Mutational analysis of an antibody Fv against peptide deformylase

The target is bacterial peptide deformylase: MMTVLTVLEVPNILLSQTADDVVDFDDSLNDFVTDLFDTMHAYKGIGLAAPQVGVLKRLFVCEYDNNCLVCINPTLEVYGDELESEEGCLSIPNILATVTRYSGVNVSAYDINGDLFTQSFDGMMAVVIQHENDHLNGVLITHDSLKTRYHSG

The starting antibody Fv is: VH: EVQLVESGGGLVQPGRSLTLSCGASGFSFYLSGMHWVRQAPGKGLEWVSGITDKSNTIGYADSVKGRFIISRDNAKNSLYLHMRSLTAEDTALYYCAKEVFFLGRLFDGLDYWGQGTLVTVSS VL: QSVLTQPPSVSAAPGQKVAISCSGSTSNSDLEGVSWYQQFPGTAPKLLLYDLIPFFSGIPDRFSGSKSGTSATLGITGLQTGDEAVYFCSTYDDSLKVILFGGGTKLTVL

Here is the predicted structure of the unmutated complex.
Amino acid sequence: MMTVLTVLEVPNILLSQTADDVVDFDDSLNDFVTDLFDTMHAYKGIGLAAPQVGVLKRLFVCEYDNNCLVCINPTLEVYGDELESEEGCLSIPNILATVTRYSGVNVSAYDINGDLFTQSFDGMMAVVIQHENDHLNGVLITHDSLKTRYHSG
Amino acid sequence: EVQLVESGGGLVQPGRSLTLSCGASGFSFYLSGMHWVRQAPGKGLEWVSGITDKSNTIGYADSVKGRFIISRDNAKNSLYLHMRSLTAEDTALYYCAKEVFFLGRLFDGLDYWGQGTLVTVSS
Amino acid sequence: QSVLTQPPSVSAAPGQKVAISCSGSTSNSDLEGVSWYQQFPGTAPKLLLYDLIPFFSGIPDRFSGSKSGTSATLGITGLQTGDEAVYFCSTYDDSLKVILFGGGTKLTVL
């Protein structure tokens, strides 16, 4: 079954909330992760966090450049240089914001089976992972951005 | 400010090779997908090739596949196009272009373009 | 090889409106995400519209885009002489990993 969820847009208050840990690794979680990927693809995104579809759980999905990732209850350890990244967000469709990111990230998270994994990323994947993890803490790219550029609508 | 400066164009005989370069500044080049787009004199735009930040995904137009090789050197903020077996159909102004970073689509929009470097393939 | 078809030219008077069509298919049929570029003589193209994001370079609201199936349209209202340019549509064919451009439409404001 394919379900495309509604991606919430600012100023929806759910986007500023801190998400709760996932505690049950069951069939409903599997279905939800499938829905997240289907939603991300329908919106042509390369990352999507559960709060963006109104579900305040600590999980996100990413797919970019032959990497497909599900991160449940993630912990990030950033490394490398700070860099400026110009980013868009499915929940803020009209802007690009320049934010500070780290060039690398070590991810410790659970997969869909509840198994812990640890993996390192750099480049675009590191930026995407930091971006999606910020959603789990209610942080959007417009929070303390260095600058923004956008359509005047 | 974002700058893309192409170089390496010129007059070349059919069957020969030429390498184009694009120097980039004013943005995090190593995070950006990059592209070559060409425009024959008086004609429209033709996408030539594109490459992701890590070079793990590379695309070529059918017209150049097997003859052109795109590459990048992230340490030098440089994009390259090695063109082999050139024909008159390759005569064009070649643009270096940066894709929009993280708007949810790979290869979807090209928000900054260089001035182009002219390649003329003529006997 | 997939091709995007645009009319070669359109024209209208200042203050009027015009629509520039872009039609074709990718390997997977429908046009998904369509971008529009504006090119003035002697200059590089400029990204005008980026898919579902109207634009992000200070482009006026009178430029708009729509799409349906194998077709997309750039709409321009309140035409100004400064809008004279060539307009290109573009899409990504994910099956072939290529970007497709339309042939371009020359807009004349009379």

All structures and effects reported here come from comparing computed predictions, not from measurement.

Trial 1 applies H:L31W/H:T57Y/H:R105M (H: and L: mark the antibody's heavy and light chains, target residues have no prefix, and each chain is numbered sequentially). H:L31 rests against L83, G123 and V127, H:T57 hydrogen-bonds to D65, and H:R105 lies against K44 and bonds to its backbone. Predicted affinity falls sharply, and the starting design remains the parent sequence. The variant cannot be placed reliably on the target, so no contacts explain the loss.

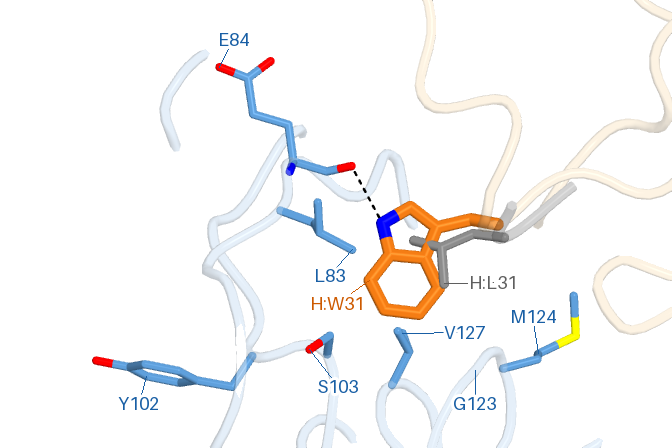
H:L31W, with the old side chain in gray, the new one in orange and target residues including L83, G123 and V127 in blue. Throughout, dashed lines are the polar contacts of just the one model drawn; only those that persist from model to model count as bonds in the text.

Trial 2 makes H:L103I/L:P54D, where the leucine only grazes G88 and the proline brushes N94 and H151. Predicted binding is about the same, and the pair is not kept. H:I103 settles against E87, V128 and H131 and bonds to the G88 backbone, while L:D54 engages H151. Lost packing of H:F101 with E86 and H:R105 with K44 may offset these gains.

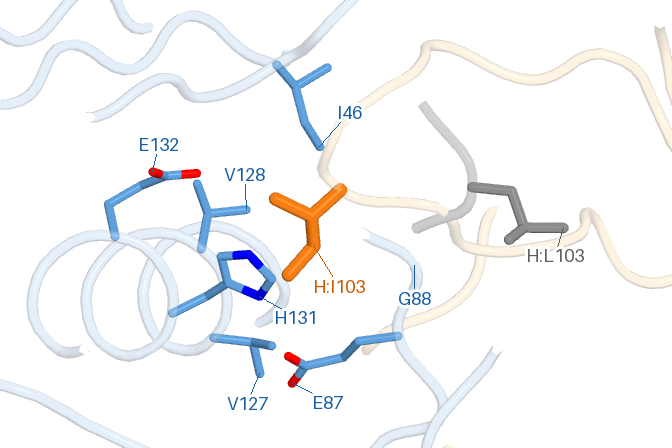
H:L103I near E87, G88, V128 and H131, with the old binder overlaid on the new pose.

Trial 3 tests H:G104A/H:Y112N/L:F56R. H:G104 shares a backbone hydrogen bond with G45, while H:Y112 skims R149 and L:F56 leans on it. The variant ranks about level with the parent sequence, which stays. L:R56 forms a salt bridge with E86, but H:A104 loses the G45 bond and H:N112 has no lasting contact, so the changes plausibly cancel.

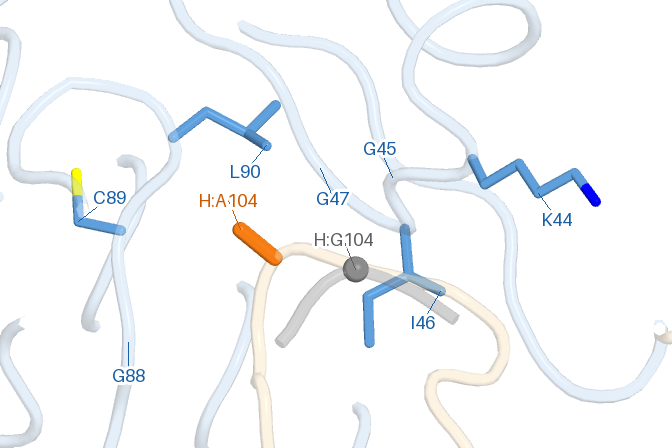
H:G104A beside target residues K44 to G47 and G88 to L90.

Trial 4 introduces L:P54T alone, replacing the proline that lightly touches N94 and H151. Predicted affinity hardly moves, and proline is retained. L:T54 gains a backbone hydrogen bond with S152, which apparently adds little so near the end of the target chain.

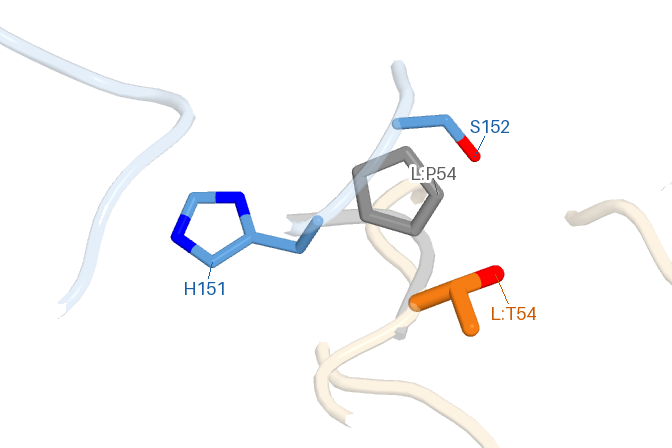
L:P54T near H151 and S152, with the old binder overlaid on the new pose.

Trial 5 combines H:T57D/H:L106W. H:T57 bonds to D65 through both backbone and side chain, whereas H:L106 has no stable partner. The pair is predicted to weaken binding and is dropped. H:D57 loses the bonds to D65, and H:W106 finds no steady contact. Placing a carboxylate beside the acidic D65 is the likelier cause, although it is not tested separately.

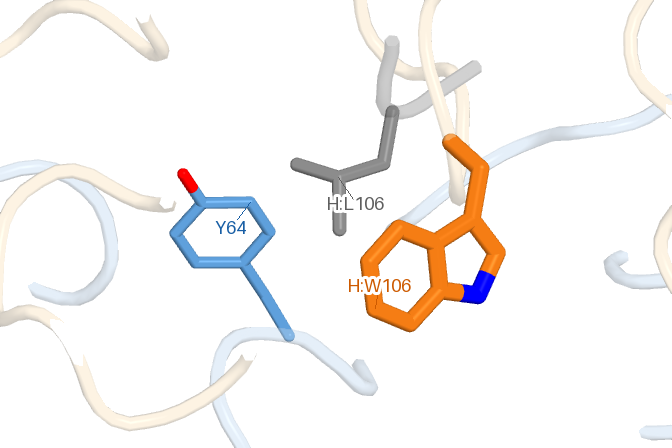
H:L106W with target residue Y64.

Trial 6 makes H:K54S/L:F55R. H:K54 forms a salt bridge with D122, and L:F55 lies against H151 and bonds to its backbone. The variant comes out ahead in the prediction and becomes the parent sequence. H:S54 now hydrogen-bonds to D65, L:R55 rests on L96, and H:L31 also reaches S85. A small hydroxyl group facing D65 may be worth more than the lost salt bridge, but either mutation could carry the gain.

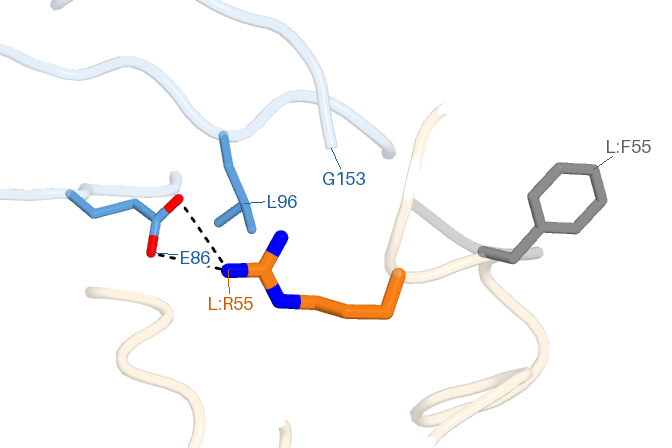
L:F55R near E86, L96 and G153, with the old binder overlaid on the new pose.

Trial 7 applies H:S54D to the serine that now bonds to D65. Predicted affinity falls steeply, so serine stays. H:D54 sets a negative charge beside D65 in place of the hydrogen bond, and the H:T57 backbone loses its own bond to D65. This lone mutation accounts for the drop, probably through repulsion that disrupts the surrounding polar network.

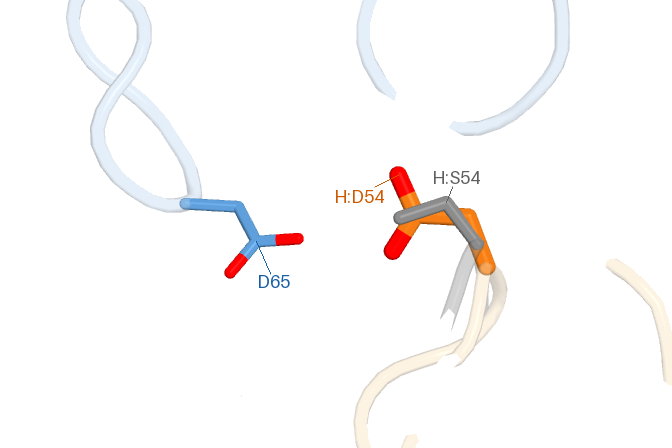
H:S54D beside target residue D65.

Trial 8 tests H:T57R/H:F102D/H:G104W. In the parent sequence, H:T57 bonds to D65, H:F102 contacts G88 and L96, and H:G104 bonds to the G45 backbone. The set is predicted to diminish binding and is discarded. H:R57 keeps the backbone bond to D65 but not the side-chain one, H:D102 only grazes G88 and L96, and H:W104 lies against G88, C89 and L90. The tryptophan's packing seemingly fails to repay the lost aromatic contact and hydrogen bonds.

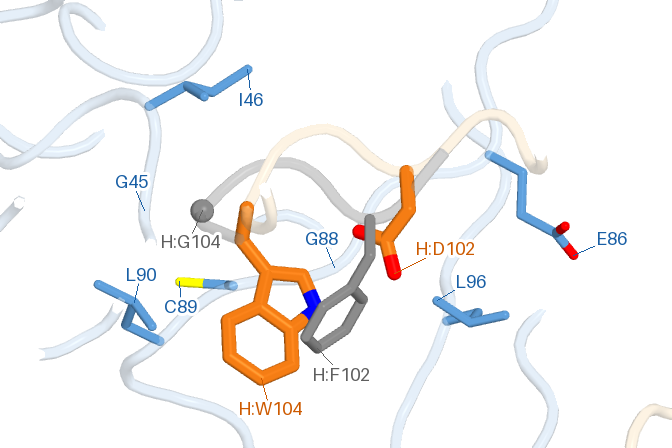
H:G104W and H:F102D with G45, G88, C89, L90 and L96.

Trial 9 introduces H:T52I/H:D53L/L:E32Y. H:T52 hydrogen-bonds to D65, H:D53 bonds to Y64 and the M124 backbone, and L:E32 forms a salt bridge with K44. The variant ranks far lower and is not kept. H:I52 disengages, H:L53 contacts M124 and holds Y64 through its backbone, and L:Y32 merely brushes K44. H:S54 and H:T57 also lose bonds to D65, suggesting that hydrophobic substitutions unravel this polar patch, though the lost salt bridge may contribute.

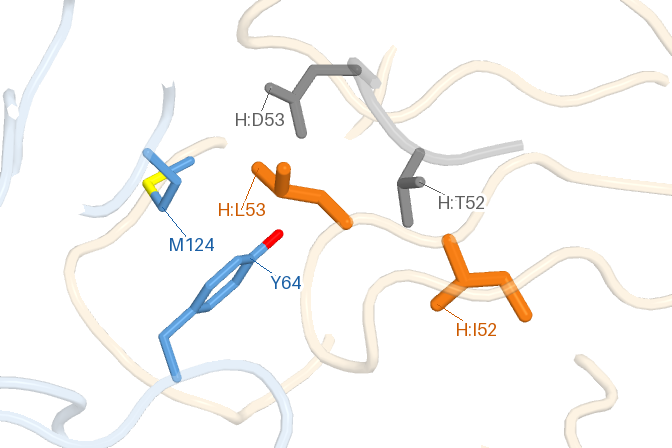
H:D53L and H:T52I near Y64 and M124, with the old binder overlaid on the new pose.

Trial 10 makes H:L31I, at the leucine touching L83, S85, G123 and V127. Predicted affinity rises, and the mutation joins the parent sequence. H:I31 keeps those partners and adds M124. Isoleucine has the same size as leucine but branches nearer the backbone, a shape that probably fits this largely nonpolar surface better.

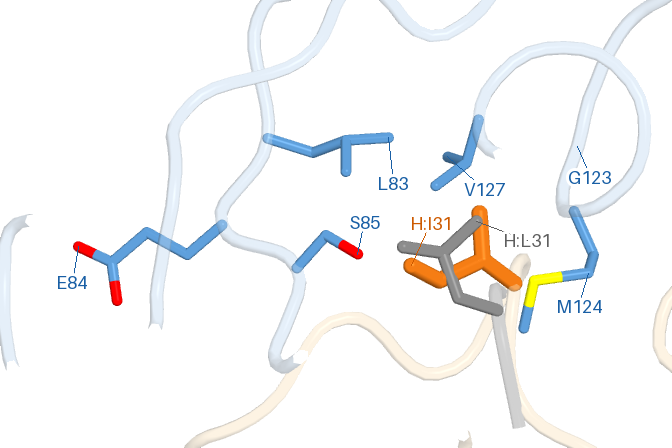
H:L31I among L83, S85, G123, M124 and V127.

Trial 11 applies H:L103I/H:G104E/H:F107Y in CDR-H3. At this stage H:L103 skims K44, G45 and I46, H:G104 only brushes I46, and H:F107 has no steady contact. The mutations are predicted to strengthen binding and are all carried forward. H:I103 nestles against E87, M124, V127, V128 and H131 and bonds to the G88 backbone. H:E104 fits among C89, L90, H131 and E132, hydrogen-bonding to Q52, H131 and the backbones of I46, G88 and L90. H:Y107 stays unengaged, and H:F101 gives up some packing. Because H:L103I brings no net gain in trial 2, the glutamate is the likelier driver, its bonds presumably outweighing repulsion from E132, but no variant isolates it.

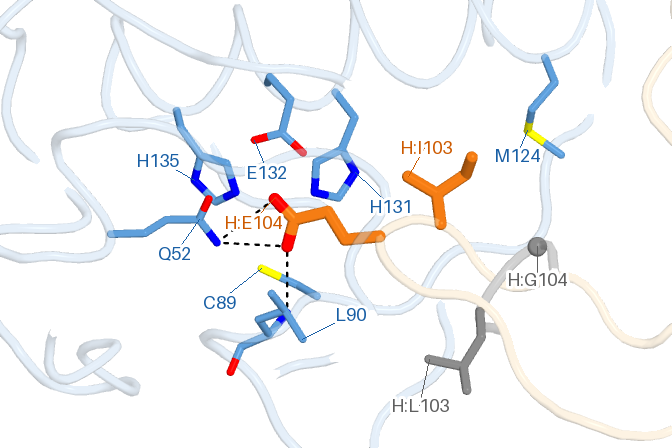
H:G104E and H:L103I near Q52, C89, L90, H131 and E132, with the old binder overlaid on the new pose.

Trial 12 tests H:F102G/H:E104D, changing the phenylalanine that now covers E86 and L96 and the glutamate bonded to Q52 and H131. The variant comes out behind in the prediction, and the parent sequence stands. H:G102 loses the ring's packing, while H:D104 stays against C89 and L90 but no longer bonds to Q52 or H131. Aspartate appears too short to reach them, although removing the ring may matter as well.

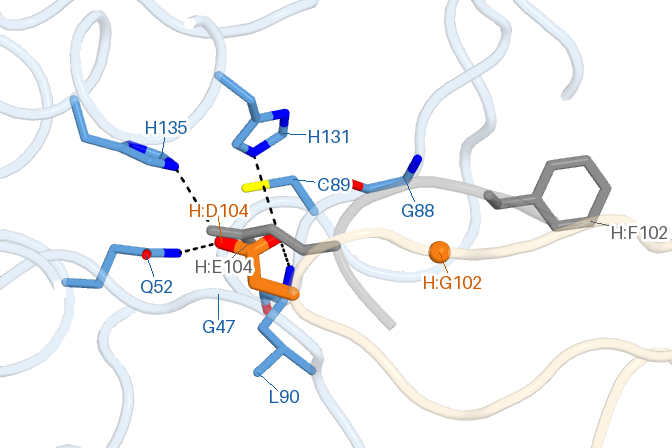
H:E104D and H:F102G with Q52, G88, C89, L90 and H131.

Trial 13 introduces L:I99W at a CDR-L3 position with no stable target contact. Predicted binding is essentially unchanged, and isoleucine stays. The tryptophan does not engage the target either, presumably because the site is too distant.

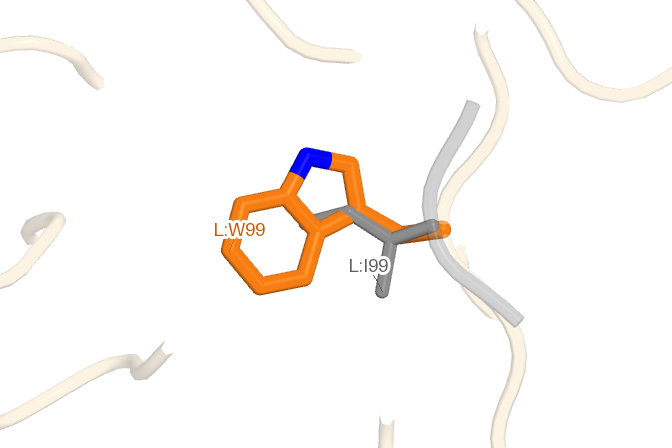
L:I99W, with no target residue close enough to draw.

Trial 14 makes H:T52D/H:S54D/L:D51W. Both heavy-chain residues hydrogen-bond to D65, and L:D51 forms a salt bridge with K44. The set is predicted to weaken binding greatly and is rejected. The antibody shifts on the target, both new aspartates lie near D65 without bonding to it, and L:W51 loses K44. Charge repulsion is a likely contributor, since H:S54D alone causes a large loss in trial 7.

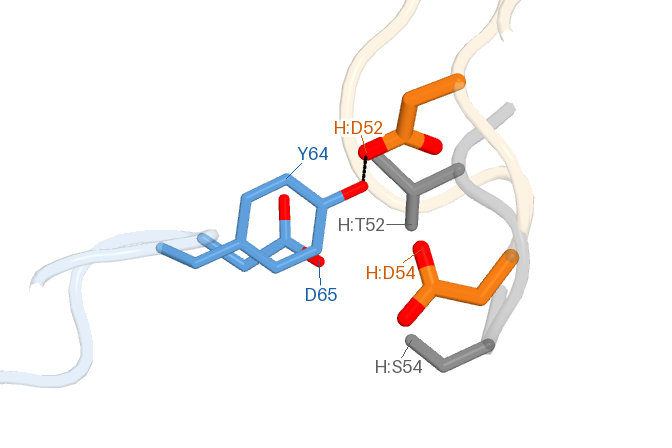
H:T52D and H:S54D beside Y64 and D65.

The best design overall carries H:L31I/H:K54S/H:L103I/H:G104E/H:F107Y/L:F55R and ranks far higher than the start, with a confidently predicted interface. Its sequence is: VH: EVQLVESGGGLVQPGRSLTLSCGASGFSFYISGMHWVRQAPGKGLEWVSGITDSSNTIGYADSVKGRFIISRDNAKNSLYLHMRSLTAEDTALYYCAKEVFFIERLYDGLDYWGQGTLVTVSS VL: QSVLTQPPSVSAAPGQKVAISCSGSTSNSDLEGVSWYQQFPGTAPKLLLYDLIPRFSGIPDRFSGSKSGTSATLGITGLQTGDEAVYFCSTYDDSLKVILFGGGTKLTVL

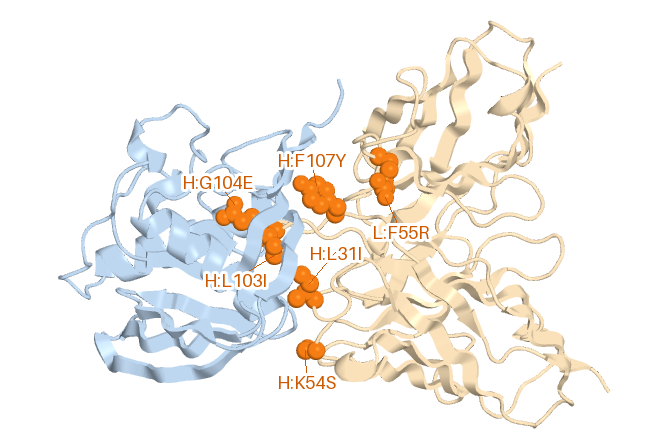
The final complex, with the target in pale blue, the antibody in pale orange and side chains that differ from the start as orange spheres.

Against this target, the predictions favor a CDR-H3 that reaches into the site lined by Q52, C89, L90 and H131, with the length and hydrogen-bonding capacity of glutamate at H:104. Beside it they favor a branched hydrophobic residue at H:103 against M124, V127 and V128, and the best design keeps an aromatic ring at H:102 over L96. Isoleucine is preferred to leucine at H:31, against L83 and M124. Around D65, the predictions favor small, neutral hydroxyl side chains at H:52, H:54 and H:57, with H:D53 bonding to Y64 and the M124 backbone. The modelled light chain adds an acidic partner for K44 at L:51 and aromatic packing against L96 and R149 to H151 at L:56.

The clearest thing to avoid is added negative charge beside D65. Hydrophobic replacements at H:52 and H:53, loss of the H:102 ring, aspartate or tryptophan at H:104, and tryptophan at H:31 also occur in lower-ranked designs, though only alongside other mutations. The substitutions tried at L:54 and L:99 offer no predicted benefit.